Q: What is the target, and where does the binder sit?

A: It is a DUF3892 domain-containing protein from Nitrososphaerota. The binder, a nanobody, is modelled against a patch of strands, loops and helix. Every structure and outcome here is a computed prediction, untested by experiment.

Q: Here is the target: MLWRFCQINPYLGISKVRYDKDHTCIDSAIQHLIDDDGVHEGKLVTRKDILSNLYNRIIFKVIIPGPNNTWDYGADIKIVTIHGTDYIKTDSNPIPCDKIGNLPEY

And the starting nanobody: QVQLVESGGGLVQAGGSLRLSCAASGSNFLDQIMGWYRQAPGKQREVVATSFPGDFTYYADSVKGRFTISRDNDKNTVDLQMNNLKPEDTADYYCRAWIPGVKSPTDTYWGQGTQVTVSS

Backbone model:
């Protein structure tokens, strides 16, 4: 059936991020539903919302706008625990801060 | 194995309300991503609302503020409350389920659909 060629499990993408003043924690982000119809319109979400989704094992990726309303898909966003505190990161380095790639900030 | 059965469709006047229900069986659907999709005659299928485990929900812009997706753990259902209905909401409505966590293009379930007709 054709759906098996076009079907993906839905996941979430982050296209823009706002950090706190010290650039230590995410304050908010623009989060998108991504399914077999593509990347859907972004919604403003908080750090708590992102953590809740990551704790529920929802796949999260950095997404970057490309030309002609296309999207490039970047690194996975994951939780990294450093000295008992959870951080939202795309890498595994032990710096105790949130960092999800080099996304545009707003 | 999950089976999905939609109900609650019908004919309604513009400005009215309907509540669609999707009953899930054969599995604990609390761990599943659940969604409502619709397809009007001659149009492509579109997402209406998606409920992730936890509190995250997505709504298409065309239904924001009018439709509410919710889960009922006791009934093992995912409902779509549709308020202030418009003729443009006329479509077949389908419930859909995925297994969360691991991305797999093959593990999704669809209901058979329920028809909603909104008369002007």
């Amino acid at each position: 059936m054709l759906w098996r060629f076009c079907q993906i499990n839905p996941y979430l993408g982050i296209s823009k991020v706002r950090y706190d003043k010290d650039h230590t924690c995410i304050d908010s982000a623009i989060q998108h539903l991504i399914d077999d119809d593509g990347v859907h319109e972004g919604k403003l979400v908080t750090r708590k919302d992102i953590l809740s989704n990551l704790y529920n094992r929802i796949i999260f990726k950095v997404i970057i706008p490309g030309p002609n309303n296309t999207w490039d898909y970047g690194a996975d966003i994951k939780i990294v625990t450093i000295h008992g505190t959870d951080y939202i990161k795309t890498d595994s380095n032990p710096i105790p801060c949130d960092k999800i790639g080099n996304l545009p900030e707003y | 194995q999950v089976q999905l059965v939609e109900s609650g469709g019908g004919l309604v006047q513009a400005g009215g309300s309907l509540r669609l229900s999707c009953a899930a069986s054969g599995s604990n659907f609390l761990d599943q991503i659940m969604g409502w999709y619709r397809q009007a005659p001659g149009k492509q299928r579109e997402v209406v609302a998606t409920s992730f485990p936890g509190d995250f929900t997505y709504y298409a812009d065309s239904v924001k503020g009018r439709f509410t997706i919710s889960r009922d753990n006791d009934k093992n259902t995912v409902d779509l409350q549709m308020n202030n209905l418009k003729p443009e909401d006329t479509a077949d409505y389908y419930c859909r389920a995925w297994i969360p966590g691991v991305k797999s293009p093959t593990d999704t379930y669809w209901g058979q659909g329920t028809q909603v007709t909104v008369s002007s």

Numbering each chain sequentially, without an antibody scheme, what touches what?

A: The binder's CDR2 lays F52, F56 and Y58 over a patch around target L12 and L33. CDR3 reaches target N9, P10 and R57, and its R96 forms a salt bridge with target D36.

Q: Call the best design so far the template. Does a mutant with I99V, G101P and T108S bind more strongly?

A: No, predicted binding weakens. In the template, I99 and T108 graze target N9 and Q7, while G101 shares a backbone hydrogen bond with target R57. Proline could disturb that bond, but the mutant has no reliable pose to confirm it.

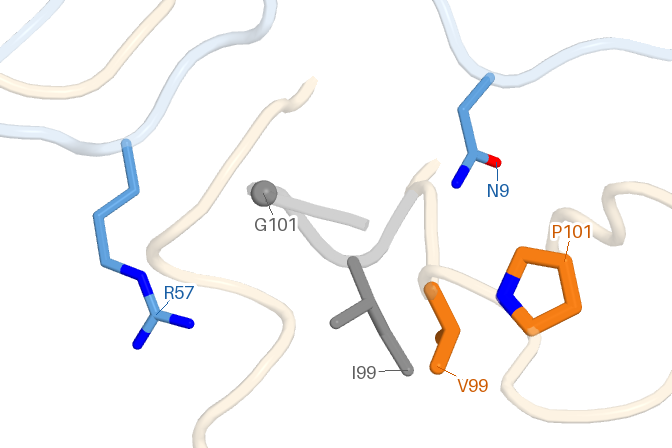
G101P and I99V overlaid on the template's pose near target N9 and R57, with old side chains gray, new ones orange and target residues blue. Each close-up shows one of several predicted models, with close polar atoms joined by dashes; only those that persist from model to model count as bonds in the text.

Q: What is your verdict on P53R, Y58K and R96P: help, hindrance or neither?

A: A large predicted hindrance. P53 rests on target N56, Y58 covers target L33, H40 and K43, and R96 pairs with target D36. The mutant cannot be placed confidently, so no single mutation takes the blame.

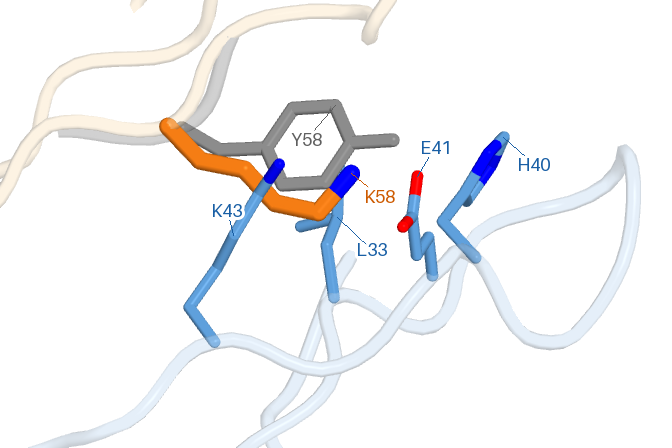
Y58K overlaid on the template's pose near target L33, H40 and K43.

Q: Is F56I with G101Y an upgrade?

A: No, a predicted downgrade. It removes a ring lying against target L12, Q31 and N53, and adds bulk beside target R57. The new pose is too uncertain to show which matters.

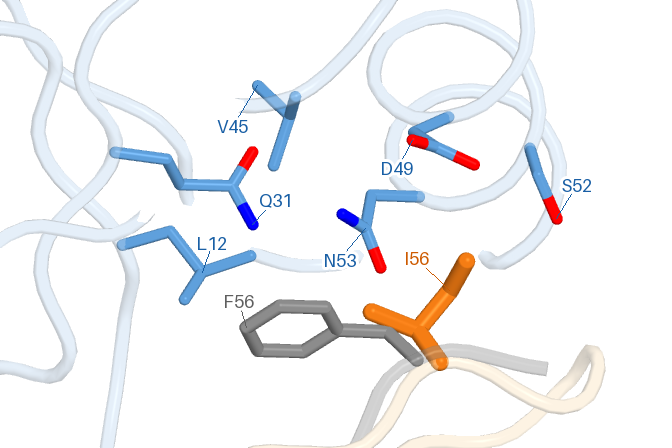
F56I near target L12, Q31 and N53.

Q: Does G54D strengthen binding?

A: No, predicted binding weakens sharply. This CDR2 glycine only brushes target N56. The loop may need its flexibility or tolerate charge poorly, though no dependable pose supports either guess.

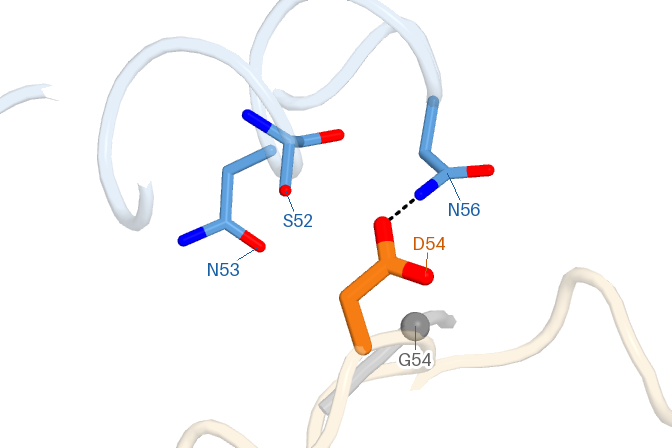
G54D near target S52, N53 and N56.

Q: Do P53T and K103Y help or hinder?

A: Together they are predicted to hinder. P53 contacts target N56, and K103 in CDR3 lies against target I59. With the mutant's placement unresolved, contacts cannot explain the loss.

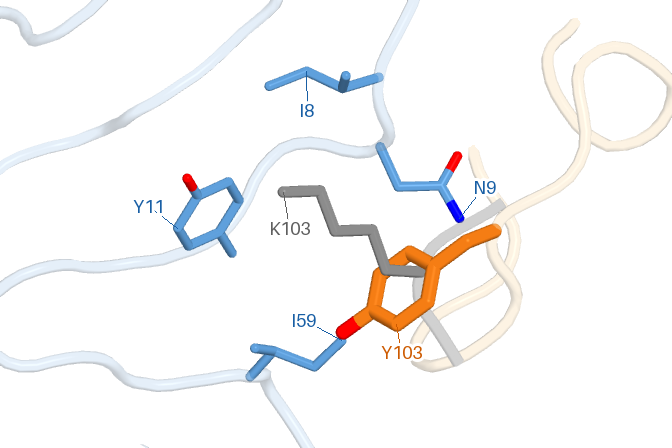
K103Y overlaid on the template's pose near target N9 and I59.

Q: Would F52S, Y58T and R96Y be an upgrade?

A: No, a steep predicted downgrade. No trustworthy pose emerges, but removing two rings from target L33 and the positive charge facing target D36 plausibly costs both packing and attraction.

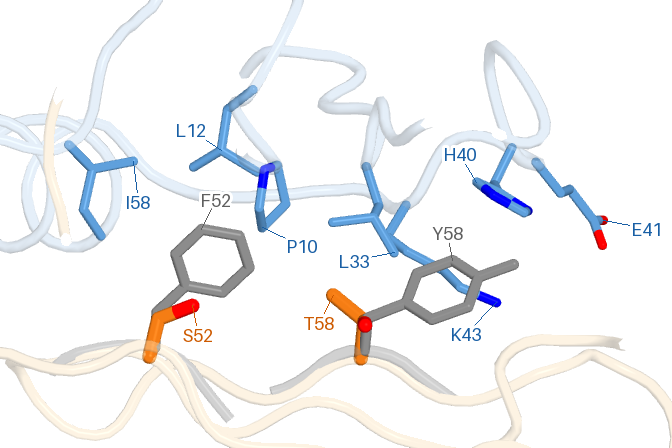
F52S and Y58T overlaid on the template's pose near target L12, L33 and I58.

Q: Do Y59F, R96S and G101T bring stronger binding?

A: No, predicted binding roughly matches the template, which remains the starting design. The binder loses backbone hydrogen bonds to target K43 and R57 and its salt bridge to target D36. New contacts from Y58 to target L12, Q31 and H32 may compensate.

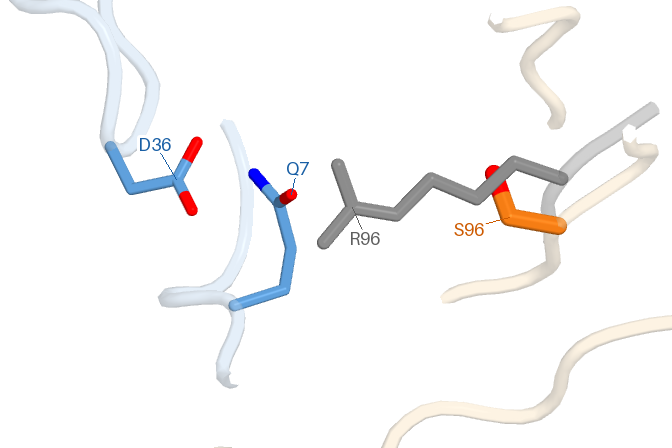
R96S near target Q7 and D36.

Q: What is the verdict on V102S with T108N?

A: A predicted help, and this becomes the template. S102 keeps the backbone hydrogen bond to target N9. Where T108 skims target Q7, N108 hydrogen-bonds to the backbone of target I8, as R96 now does too. Better anchoring of CDR3 on this loop may explain the gain.

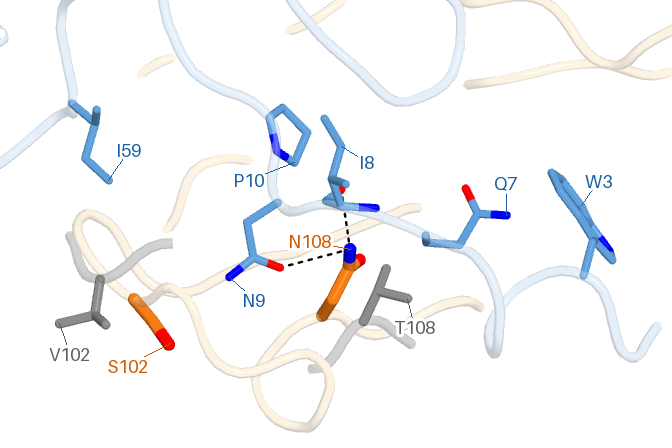
T108N and V102S near target Q7, I8 and N9.

Q: Is F56S with W98S an upgrade?

A: Yes, a predicted upgrade, and both carry forward. F56 lies against target L12, Q31, K43 and V45, whereas S56 hydrogen-bonds to target Q31 and N53, whose amides suit a hydroxyl. Position 98 trades packing and a hydrogen bond at target P10 for contact with target N9, while binder I33 and F52 settle against that proline. Either mutation could be responsible.

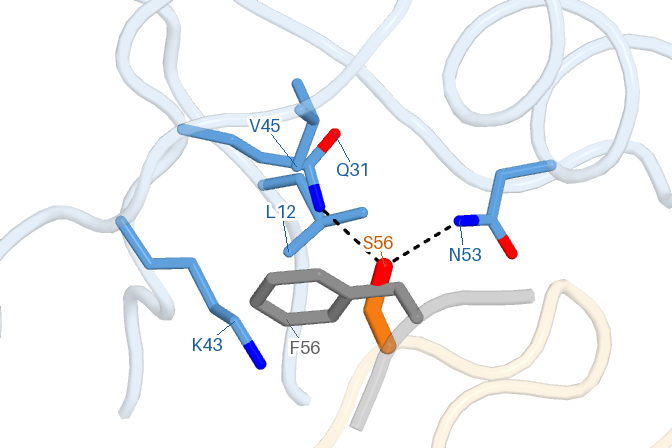
F56S near target L12, Q31 and N53.

Q: Do P100M and G101F tighten binding?

A: No, computed binding stays about level, so the template stands. M100 keeps proline's contact with target I58 but not target R57. F101 leans on that arginine instead of bonding to its backbone, and binder D31 gains a salt bridge to it, perhaps balancing the losses.

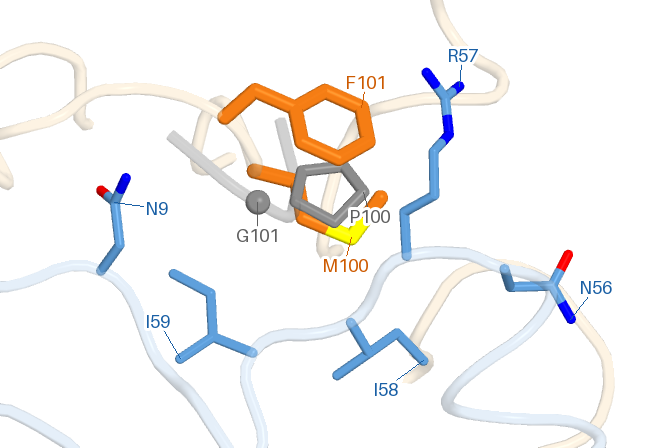
P100M and G101F near target R57 and I58.

Q: Is T57Y a help, a hindrance or neither?

A: Neither, really, in the predictions, and it is not kept. Both residues hydrogen-bond to target K43 through their backbone, which probably makes the side chain unimportant.

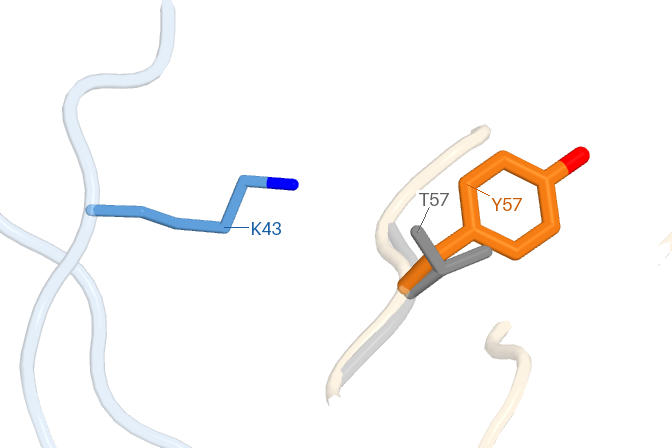
T57Y beside target K43.

Q: Is F52L an upgrade?

A: No, a modelled downgrade. The ring spans target P10, Y11, L12, L33 and I58, while leucine reaches only L12 and I58. Binder S56 also loses its bond to target Q31. This hydrophobic patch seems to need the broader side chain.

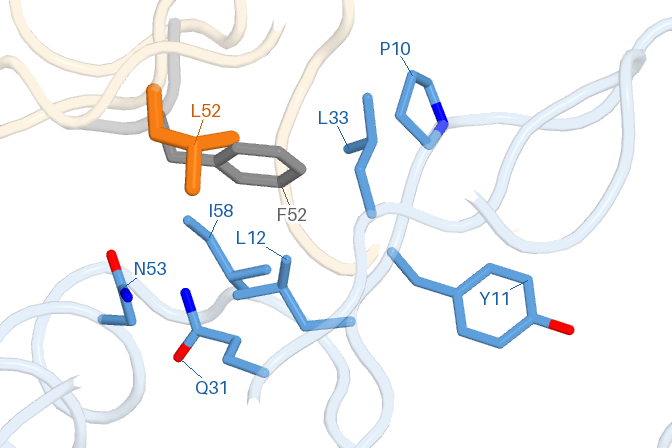
F52L among target P10, Y11, L12, L33 and I58.

Q: Does binding strengthen with D31Y, S56Q and P100E?

A: No, it is predicted to weaken greatly. Position 31 in CDR1 loses its light touch on target N56. Q56 still bonds to target Q31 but exchanges serine's bond to target N53 for one to target D49, and binder Y58 loses contacts with target L12 and Q31. E100 retains proline's packing on target R57 and I58. The longer glutamine may unsettle CDR2, but its effect is not isolated.

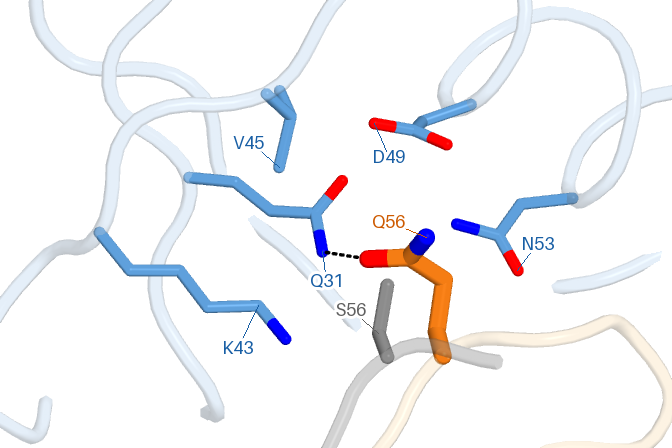
S56Q near target Q31, D49 and N53.

Q: How would you judge T57I, S104D and T106K?

A: A predicted help, giving a new template. I57 preserves the backbone bond to target K43. Position 104, previously without a stable contact, bonds through its backbone to target N9, while binder I99 loses such a bond. Position 106 stays free, and binder K103 meets target I59, close to the like charge of target K61. These exchanges do not clearly explain the gain.

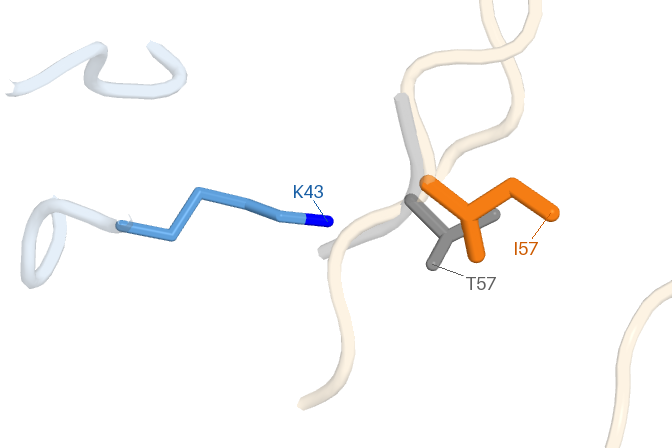
T57I beside target K43.

Q: Is P53T alone an upgrade?

A: Yes, a predicted upgrade, and it joins the template. Proline only rests on target N56 and I58. Threonine nestles against target S52 and N53 and hydrogen-bonds to target N53 and N56, so its hydroxyl and backbone appear to suit this polar helix. Its earlier poor showing may reflect K103Y or the different template.

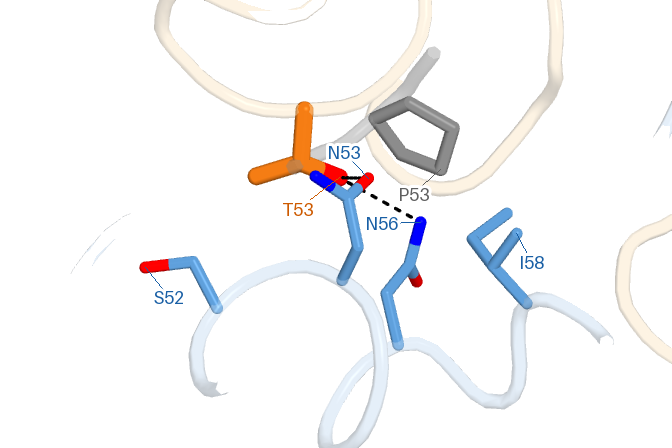
P53T near target S52, N53 and N56.

Q: Do S56Q and P100Y give stronger binding?

A: No, predicted binding is far weaker. Q56 keeps serine's bonds to target Q31 and N53 and adds one to the backbone of target D49. But where P100 touches target N56, R57 and I58, tyrosine touches only I58, and binder F52 leaves target P10. The lost packing may outweigh the extra bond.

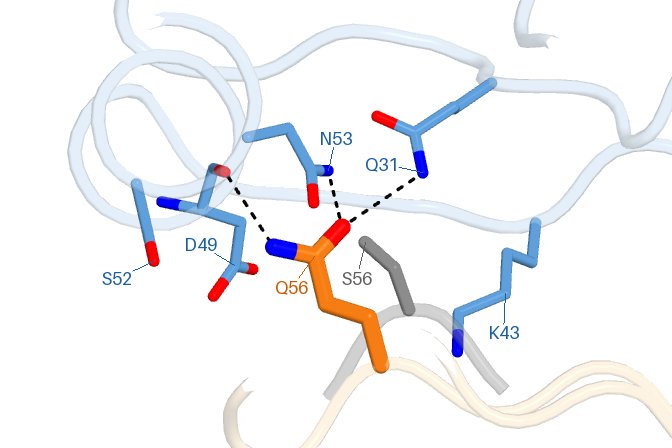
S56Q near target Q31, D49, S52 and N53.

Q: Which design is best overall?

A: The one carrying P53T, F56S, T57I, W98S, V102S, S104D, T106K and T108N. It is predicted to bind far better than the start, with a confidently modelled interface: QVQLVESGGGLVQAGGSLRLSCAASGSNFLDQIMGWYRQAPGKQREVVATSFTGDSIYYADSVKGRFTISRDNDKNTVDLQMNNLKPEDTADYYCRASIPGSKDPKDNYWGQGTQVTVSS

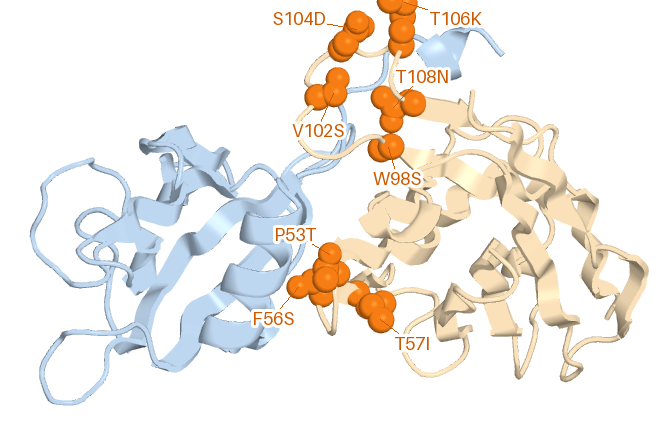
The final complex, with the target pale blue, the binder pale orange and mutated side chains as orange spheres.

Q: What does this target want from a binder?

A: The predictions favor an aromatic core with compact polar residues around it. Binder F52 and Y58 cover the patch around target L12 and L33, with the clearer evidence for F52. T53 and S56 supply hydrogen bonds around target Q31, N53 and N56. In CDR3, P100 and G101 fit against target R57, while S102 and N108, favored as a pair, hold target N9. R96 pairs with target D36 but seems dispensable, and binder position 57 tolerates varied side chains.

The predictions argue against shrinking F52 or placing aspartate at binder position 54. Combining S56Q with a replacement for P100 also fares badly, although the blame cannot be divided between them.